Interviewer: The target is a DUF503 domain-containing protein from unclassified Acidobacteriota.

Target sequence: MIVIALLTLDIHIPHAHSLKDKRMIVRSLKDRLRAKFNVSVSEVDHQELWQRAQVSVVTVGSDESFLQKVLEEAADEAERIAPECMIQTNIEIV

Starting minibinder sequence: SKAEARRVGKLSSKLISILRQMKKVLPDDDDAQNILNMLEGGIKNEAKSKNEKDMRRVGKMTAKLVALILAPGDGKIQELLAEFIAAVNS

Computed backbone of the complex, before any changes:
Amino acid sequence: MIVIALLTLDIHIPHAHSLKDKRMIVRSLKDRLRAKFNVSVSEVDHQELWQRAQVSVVTVGSDESFLQKVLEEAADEAERIAPECMIQTNIEIV
Amino acid sequence: SKAEARRVGKLSSKLISILRQMKKVLPDDDDAQNILNMLEGGIKNEAKSKNEKDMRRVGKMTAKLVALILAPGDGKIQELLAEFIAAVNS
Repeated sequence: MIVIALLTLDIHIPHAHSLKDKRMIVRSLKDRLRAKFNVSVSEVDHQELWQRAQVSVVTVGSDESFLQKVLEEAADEAERIAPECMIQTNIEIV
Repeated sequence: SKAEARRVGKLSSKLISILRQMKKVLPDDDDAQNILNMLEGGIKNEAKSKNEKDMRRVGKMTAKLVALILAPGDGKIQELLAEFIAAVNS
């Protein structure tokens, strides 16, 4: 039986001064999360805003509690990767 | 049962086909490609259970996630999502 879990990262990047700056920061975040966790990561909103990004982190498995823990760890890692950003997180079992 | 396994196989094949059509609509380098690949894998994996109720549950969860992560402004994606939901509920 498959469970799908979703972490949403609402990211504010106050020091970004161009779309290029934002995209480099967001790309690094996505690549590092993919490297550390068994997750899929996509920027899903605010692609044209310099100081905003909404990133979705998705994982699947059979154990709801385990998936929630994985996404909690991914949220903590996002804060470590981008300590100069303000990140609001939401985890839901889809 | 053998009939249930057949229904699960038929449903899973249709759902996978629709996800692959969504992938063709999106640019090859779109981040959503990776999520659609993961969802396809999840459907394939659930089909192994031969459990129709579980297959439909995973289908509904997949539809909800696709609706949440894909921009609603693409008319082709919206048509494919509607087709996906119809298959899940059929």

Designer: Every structure and binding outcome here is computed, and none is measured.

Interviewer: The first candidate changes leucine 65 to valine in the binder's third helix. What does the leucine touch, and what happens?

Designer: Its contacts are unknown, since the starting design has no reliable placement on the target. Valine is predicted to strengthen binding greatly, and this becomes the current lead. Val65 rests against target Val58 and Val94, suggesting that a compact hydrophobic side chain fits where the longer leucine does not.

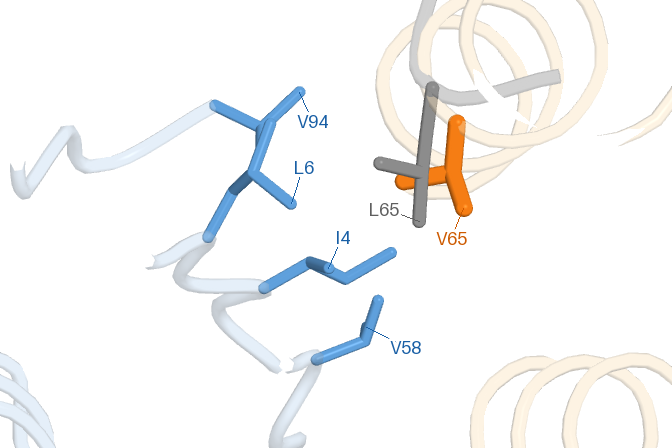
Leucine 65 to valine near target Ile4, Leu6, Val58 and Val94, with the old side chain gray, the new one orange and target residues blue. The close-ups each come from a single predicted structure, whose polar contacts are dashed; only those that persist from model to model count as bonds in the text.

Interviewer: In the same helix, Met61 touches target Val3, Ile4 and Val94. What about methionine 61 to valine?

Designer: That scores far below the current lead. No dependable complex emerges, perhaps because valine is too short to span this hydrophobic patch.

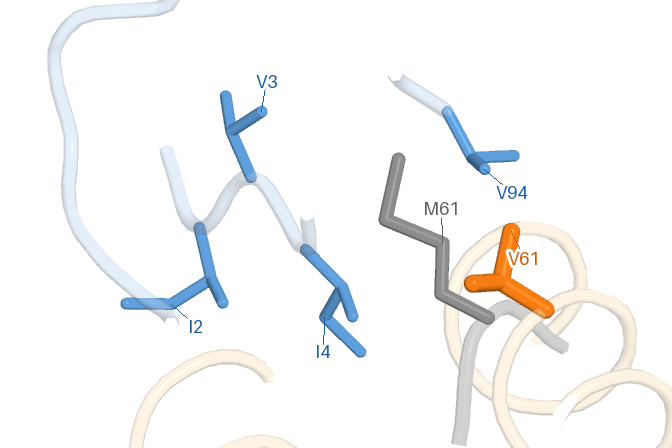
Methionine 61 to valine, with target Ile2, Val3, Ile4 and Val94.

Interviewer: Leu39, in the binder's second helix, only grazes target Ile4. How does leucine 39 to serine fare?

Designer: The calculation strongly disfavors it, and the binder's placement becomes uncertain. So slight a contact hardly explains that. Leucine may support the binder's own fold in a way small, polar serine cannot.

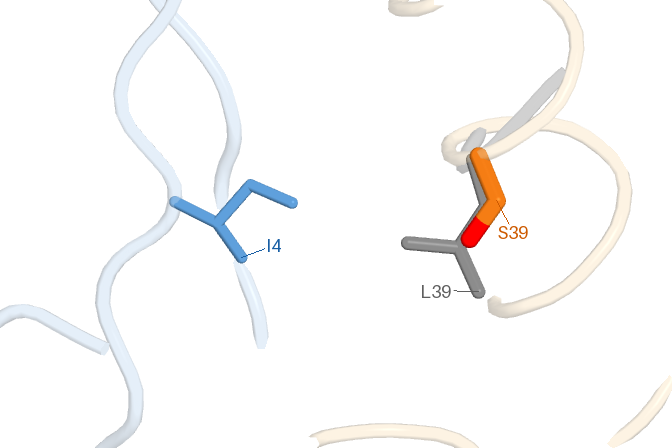
Leucine 39 to serine, overlaid on the earlier design's pose beside target Ile4.

Interviewer: And glycine 42 to proline, a turn along, where glycine just brushes target Ile2 and Val60?

Designer: It is expected to be a much weaker binder. Pro42 sits against both residues, and binder Ile35 and Leu68 gain contacts, but binder Met38 loses target Val39 and Thr59. Proline probably distorts the helix, at a cost the added contacts cannot repay.

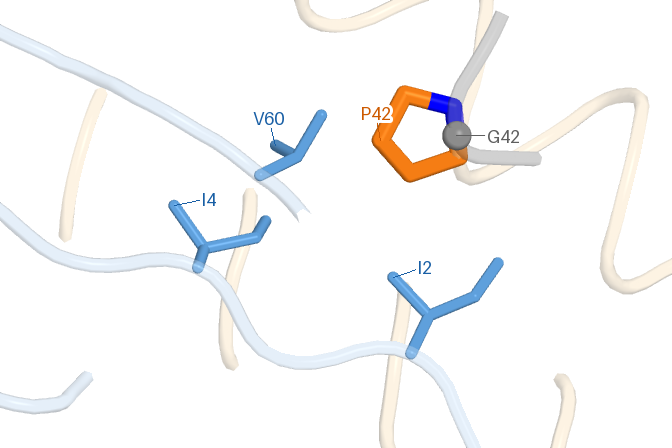
Glycine 42 to proline, with target Ile2, Ile4 and Val60.

Interviewer: Back at binder Val65, which meets target Val58 and Val94, what does valine 65 to tryptophan do?

Designer: It is predicted to weaken binding sharply, so valine stays. There is no trustworthy pose. With both leucine and tryptophan trailing valine, space here seems limited.

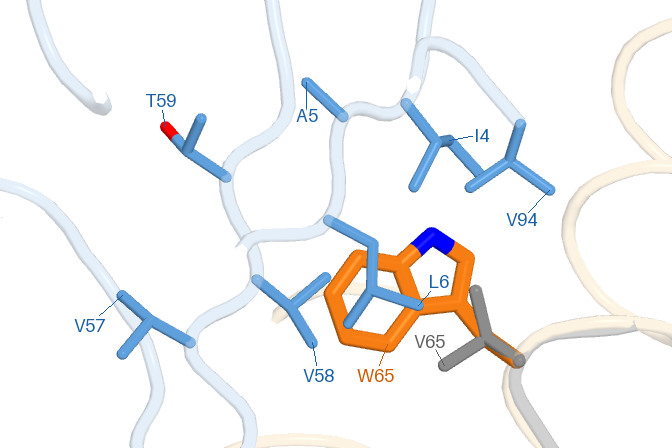
Valine 65 to tryptophan, overlaid on the earlier design's pose near target Ile4, Leu6, Val58 and Val94.

Interviewer: Asp54, in the binder's third helix, lies against target Met1. What about aspartate 54 to asparagine?

Designer: This candidate scores below the current lead. Asn54 still touches Met1, so the contacts do not explain the drop, though the negative charge may matter.

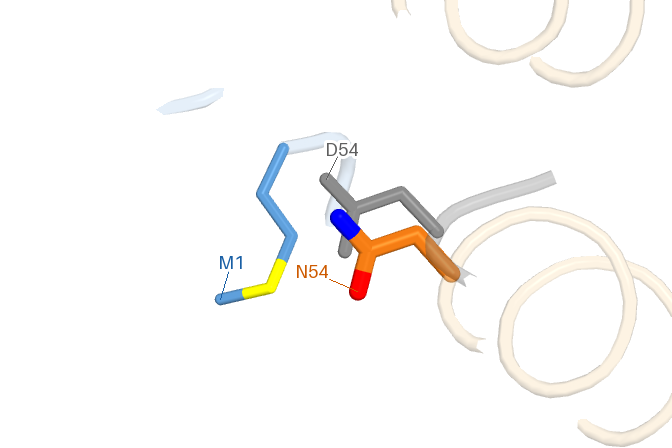
Aspartate 54 to asparagine, with target Met1.

Interviewer: Binder Arg57 also touches target Met1. How does arginine 57 to lysine compare?

Designer: It scores about level, and the current lead keeps arginine. Lysine preserves the Met1 contact, while binder Asp31 gains packing against target Lys30 and binder Asn34 loses its hydrogen bond to target Ser40. Either long, positive side chain seems to serve.

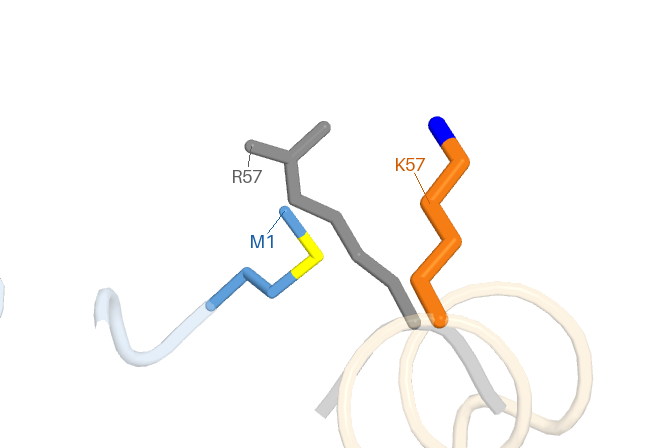
Arginine 57 to lysine, with target Met1.

Interviewer: Asp31, in the binder's second helix, forms a salt bridge with target Lys30 and touches target Ser42. What follows from aspartate 31 to leucine?

Designer: The candidate is predicted to bind far more weakly, and it cannot be placed reliably. Leucine has no charge to pair with the lysine, which is a likely cause.

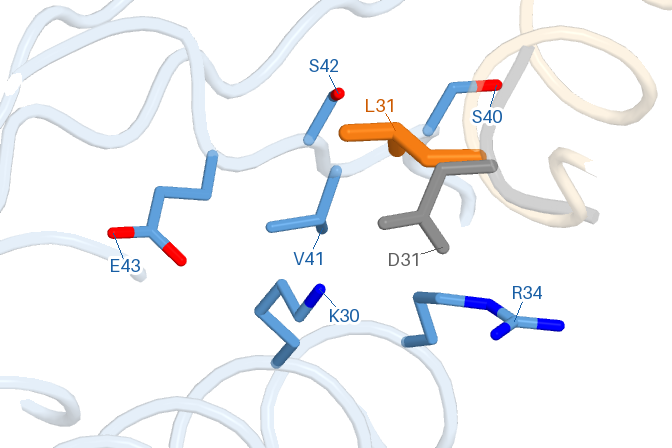
Aspartate 31 to leucine, overlaid on the earlier design's pose near target Lys30, Arg34 and Ser42.

Interviewer: Further along that helix, Glu46 lies against target Ile2 and hydrogen-bonds to its backbone. What about glutamate 46 to aspartate?

Designer: It is heavily disfavored by the calculation. Asp46 still touches Ile2, but the hydrogen bond disappears, as do the contacts of binder Asp54 with target Met1 and binder Val58 with target Ile2. The charge is unchanged, so the shorter reach is probably responsible.

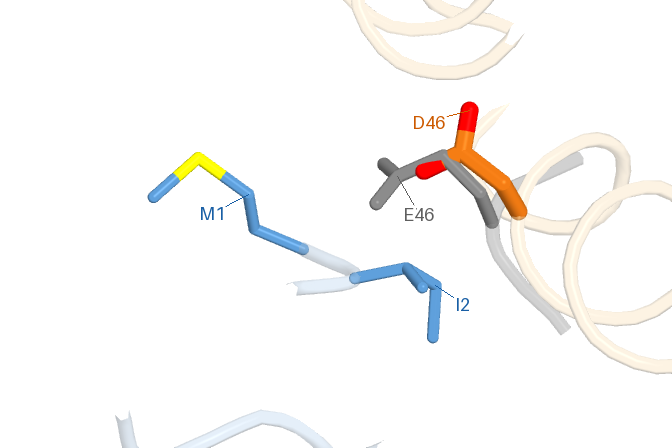
Glutamate 46 to aspartate, with target Met1 and Ile2.

Interviewer: Lys64, in the binder's third helix, leans on target Val94. How does lysine 64 to leucine do?

Designer: It scores far below the current lead, with no convincing pose to explain why. Lysine may suit this spot because its carbon chain can cover the valine while its charged tip stays in water.

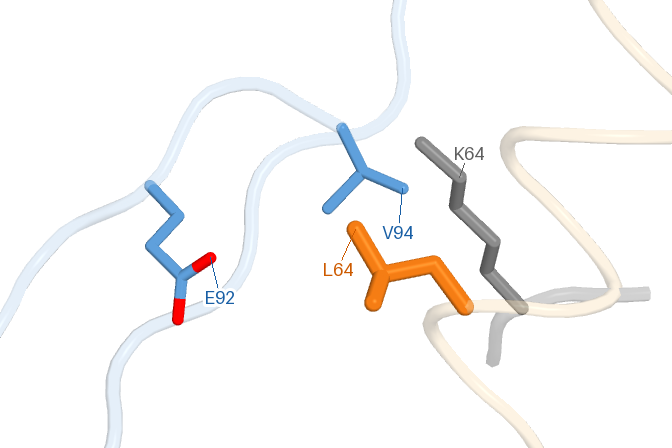
Lysine 64 to leucine, with target Glu92 and Val94.

Interviewer: Met38, in the binder's second helix, contacts target Val39, Ser40, Val58, Thr59 and Val60. What happens with methionine 38 to glutamine?

Designer: Binding is predicted to weaken greatly. Gln38 hydrogen-bonds to Ser40 and keeps Val60, but gives up the rest. Binder Asp31 picks up target Val41, and binder Asp54 loses target Met1. A polar amide seems a poor replacement for broad hydrophobic coverage of these strands.

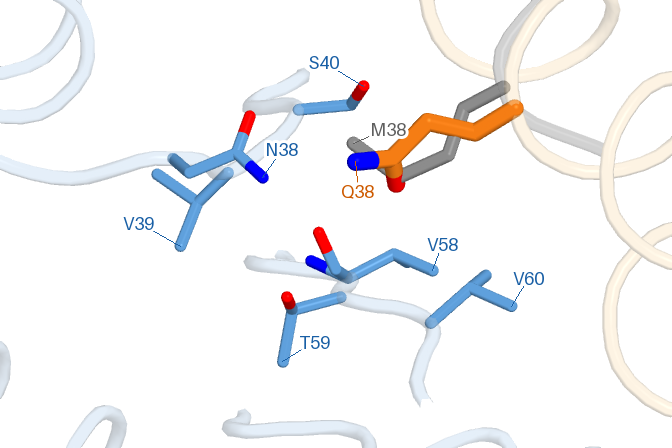
Methionine 38 to glutamine, with target Val39, Ser40, Val58, Thr59 and Val60.

Interviewer: Asp74 sits in a binder loop and makes no consistent target contact. What about aspartate 74 to asparagine?

Designer: The calculation favors it, and it joins Val65 in the current lead. Asn74 has no regular partner on the target either, although binder Ile35 now meets target Val58. Any effect is presumably indirect, and the contacts leave its cause unclear.

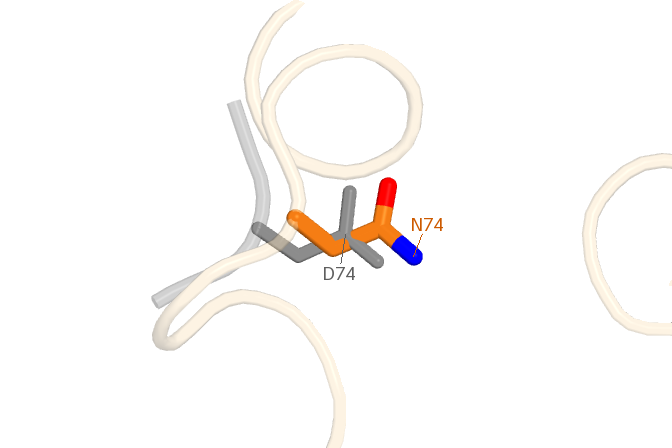
Aspartate 74 to asparagine, with no target residue close enough to draw.

Interviewer: Ile69, in the binder's third helix, rests on target Val44 and Ser56. How does isoleucine 69 to histidine compare?

Designer: This is expected to be a far weaker binder, and the modelled complex becomes unreliable. A more polar, flat ring probably fits this strand surface less well than a branched hydrocarbon.

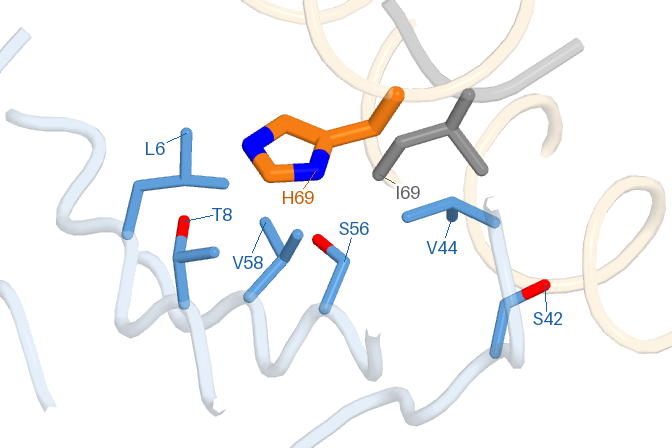
Isoleucine 69 to histidine, with target Leu6, Val44, Ser56 and Val58.

Interviewer: In the current lead, Asp31 forms salt bridges with target Lys30 and Arg34 and still touches Ser42. What does aspartate 31 to proline do?

Designer: It is strongly disfavored, leaving no well-defined pose. Proline may disturb the backbone, but leucine also fares badly here, so the missing negative charge is the simplest shared explanation.

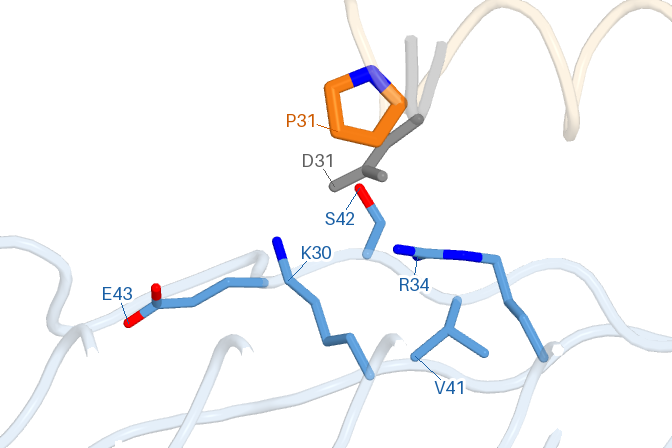
Aspartate 31 to proline, overlaid on the earlier design's pose near target Lys30, Arg34 and Ser42.

Interviewer: Returning to binder Glu46, with its packing and hydrogen bond at target Ile2, what about glutamate 46 to leucine?

Designer: That candidate is predicted to bind much more weakly. Its position on the target is unresolved, plausibly because leucine's side chain cannot hydrogen-bond to the target backbone.

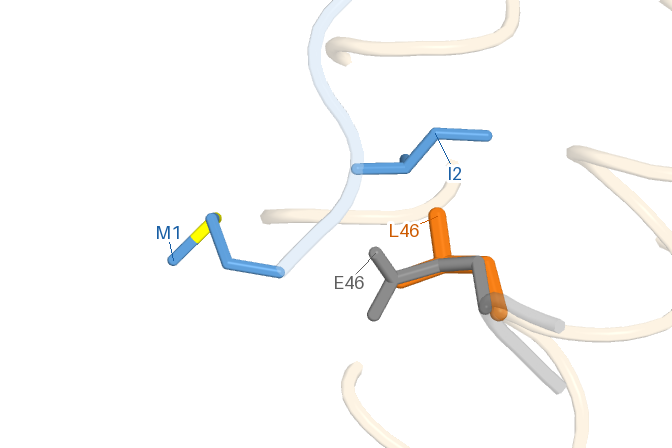
Glutamate 46 to leucine, with target Met1 and Ile2.

Interviewer: And glutamate 46 to isoleucine, starting from those same contacts?

Designer: It scores far below the current lead. Ile46 touches target Ile2 without the hydrogen bond, and binder Asp54 and Arg57 both lose target Met1. A new salt bridge from binder Lys64 to target Glu92 does not compensate. Together, the substitutions at 46 suggest that both reach and a hydrogen-bond acceptor are needed.

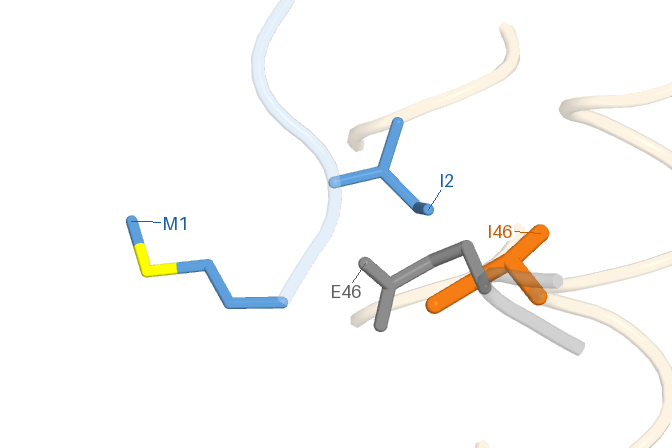
Glutamate 46 to isoleucine, with target Met1 and Ile2.

Interviewer: Next door, binder Asn45 also contacts target Ile2. How does asparagine 45 to alanine fare?

Designer: It is predicted to bind more tightly and becomes the current lead. Ala45 keeps the Ile2 contact, so the contacts offer no explanation. Alanine's greater preference for helices may steady this segment.

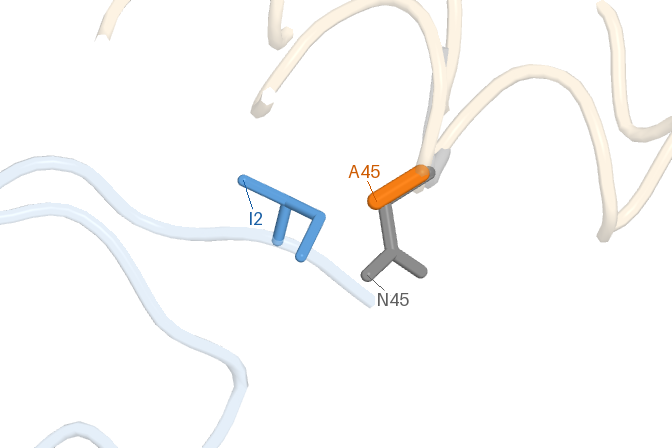
Asparagine 45 to alanine, with target Ile2.

Interviewer: Which design ranks highest overall?

Designer: The one combining leucine 65 to valine, aspartate 74 to asparagine and asparagine 45 to alanine. It scores far above the start, and its interface is predicted with confidence.

Its sequence is: SKAEARRVGKLSSKLISILRQMKKVLPDDDDAQNILNMLEGGIKAEAKSKNEKDMRRVGKMTAKVVALILAPGNGKIQELLAEFIAAVNS

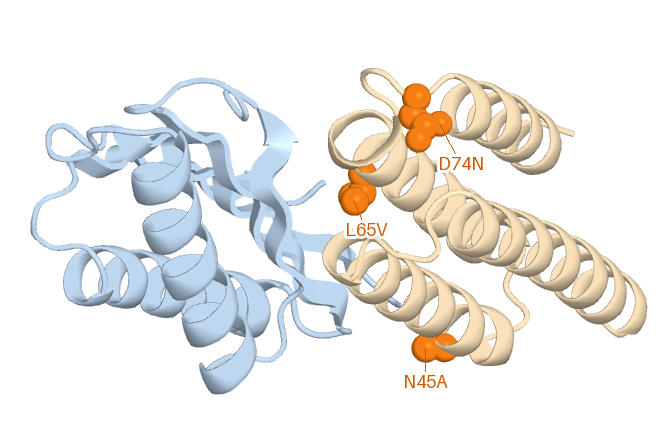
The whole final complex, with the target pale blue, the binder pale orange and side chains that differ from the start as orange spheres.

Interviewer: What does this target want from a binder?

Designer: The predictions favor two helices laying well-sized hydrophobic side chains across the target's strands. Binder Met38 covers the patch around target Val39, Val58 and Val60, and binder Met61 reaches target Ile4 and Val94. Binder position 65 does best with compact valine beside target Val94, while binder Ile69 covers target Val44 and Ser56.

They also favor polar anchors at either end of the binder's second helix: a negative Asp31 facing target Lys30 and Arg34, and Glu46, long enough to reach the backbone of target Ile2. Elsewhere on the binder, they prefer Leu39, Ala45, Asp54, Lys64 and Asn74 to the alternatives tried, and accept arginine or lysine at 57.

The calculations argue against extra bulk at 65, shortening 46 or 61, proline at 42, polar replacements at 38, 39 or 69, and hydrophobic replacements at 31, 46 or 64.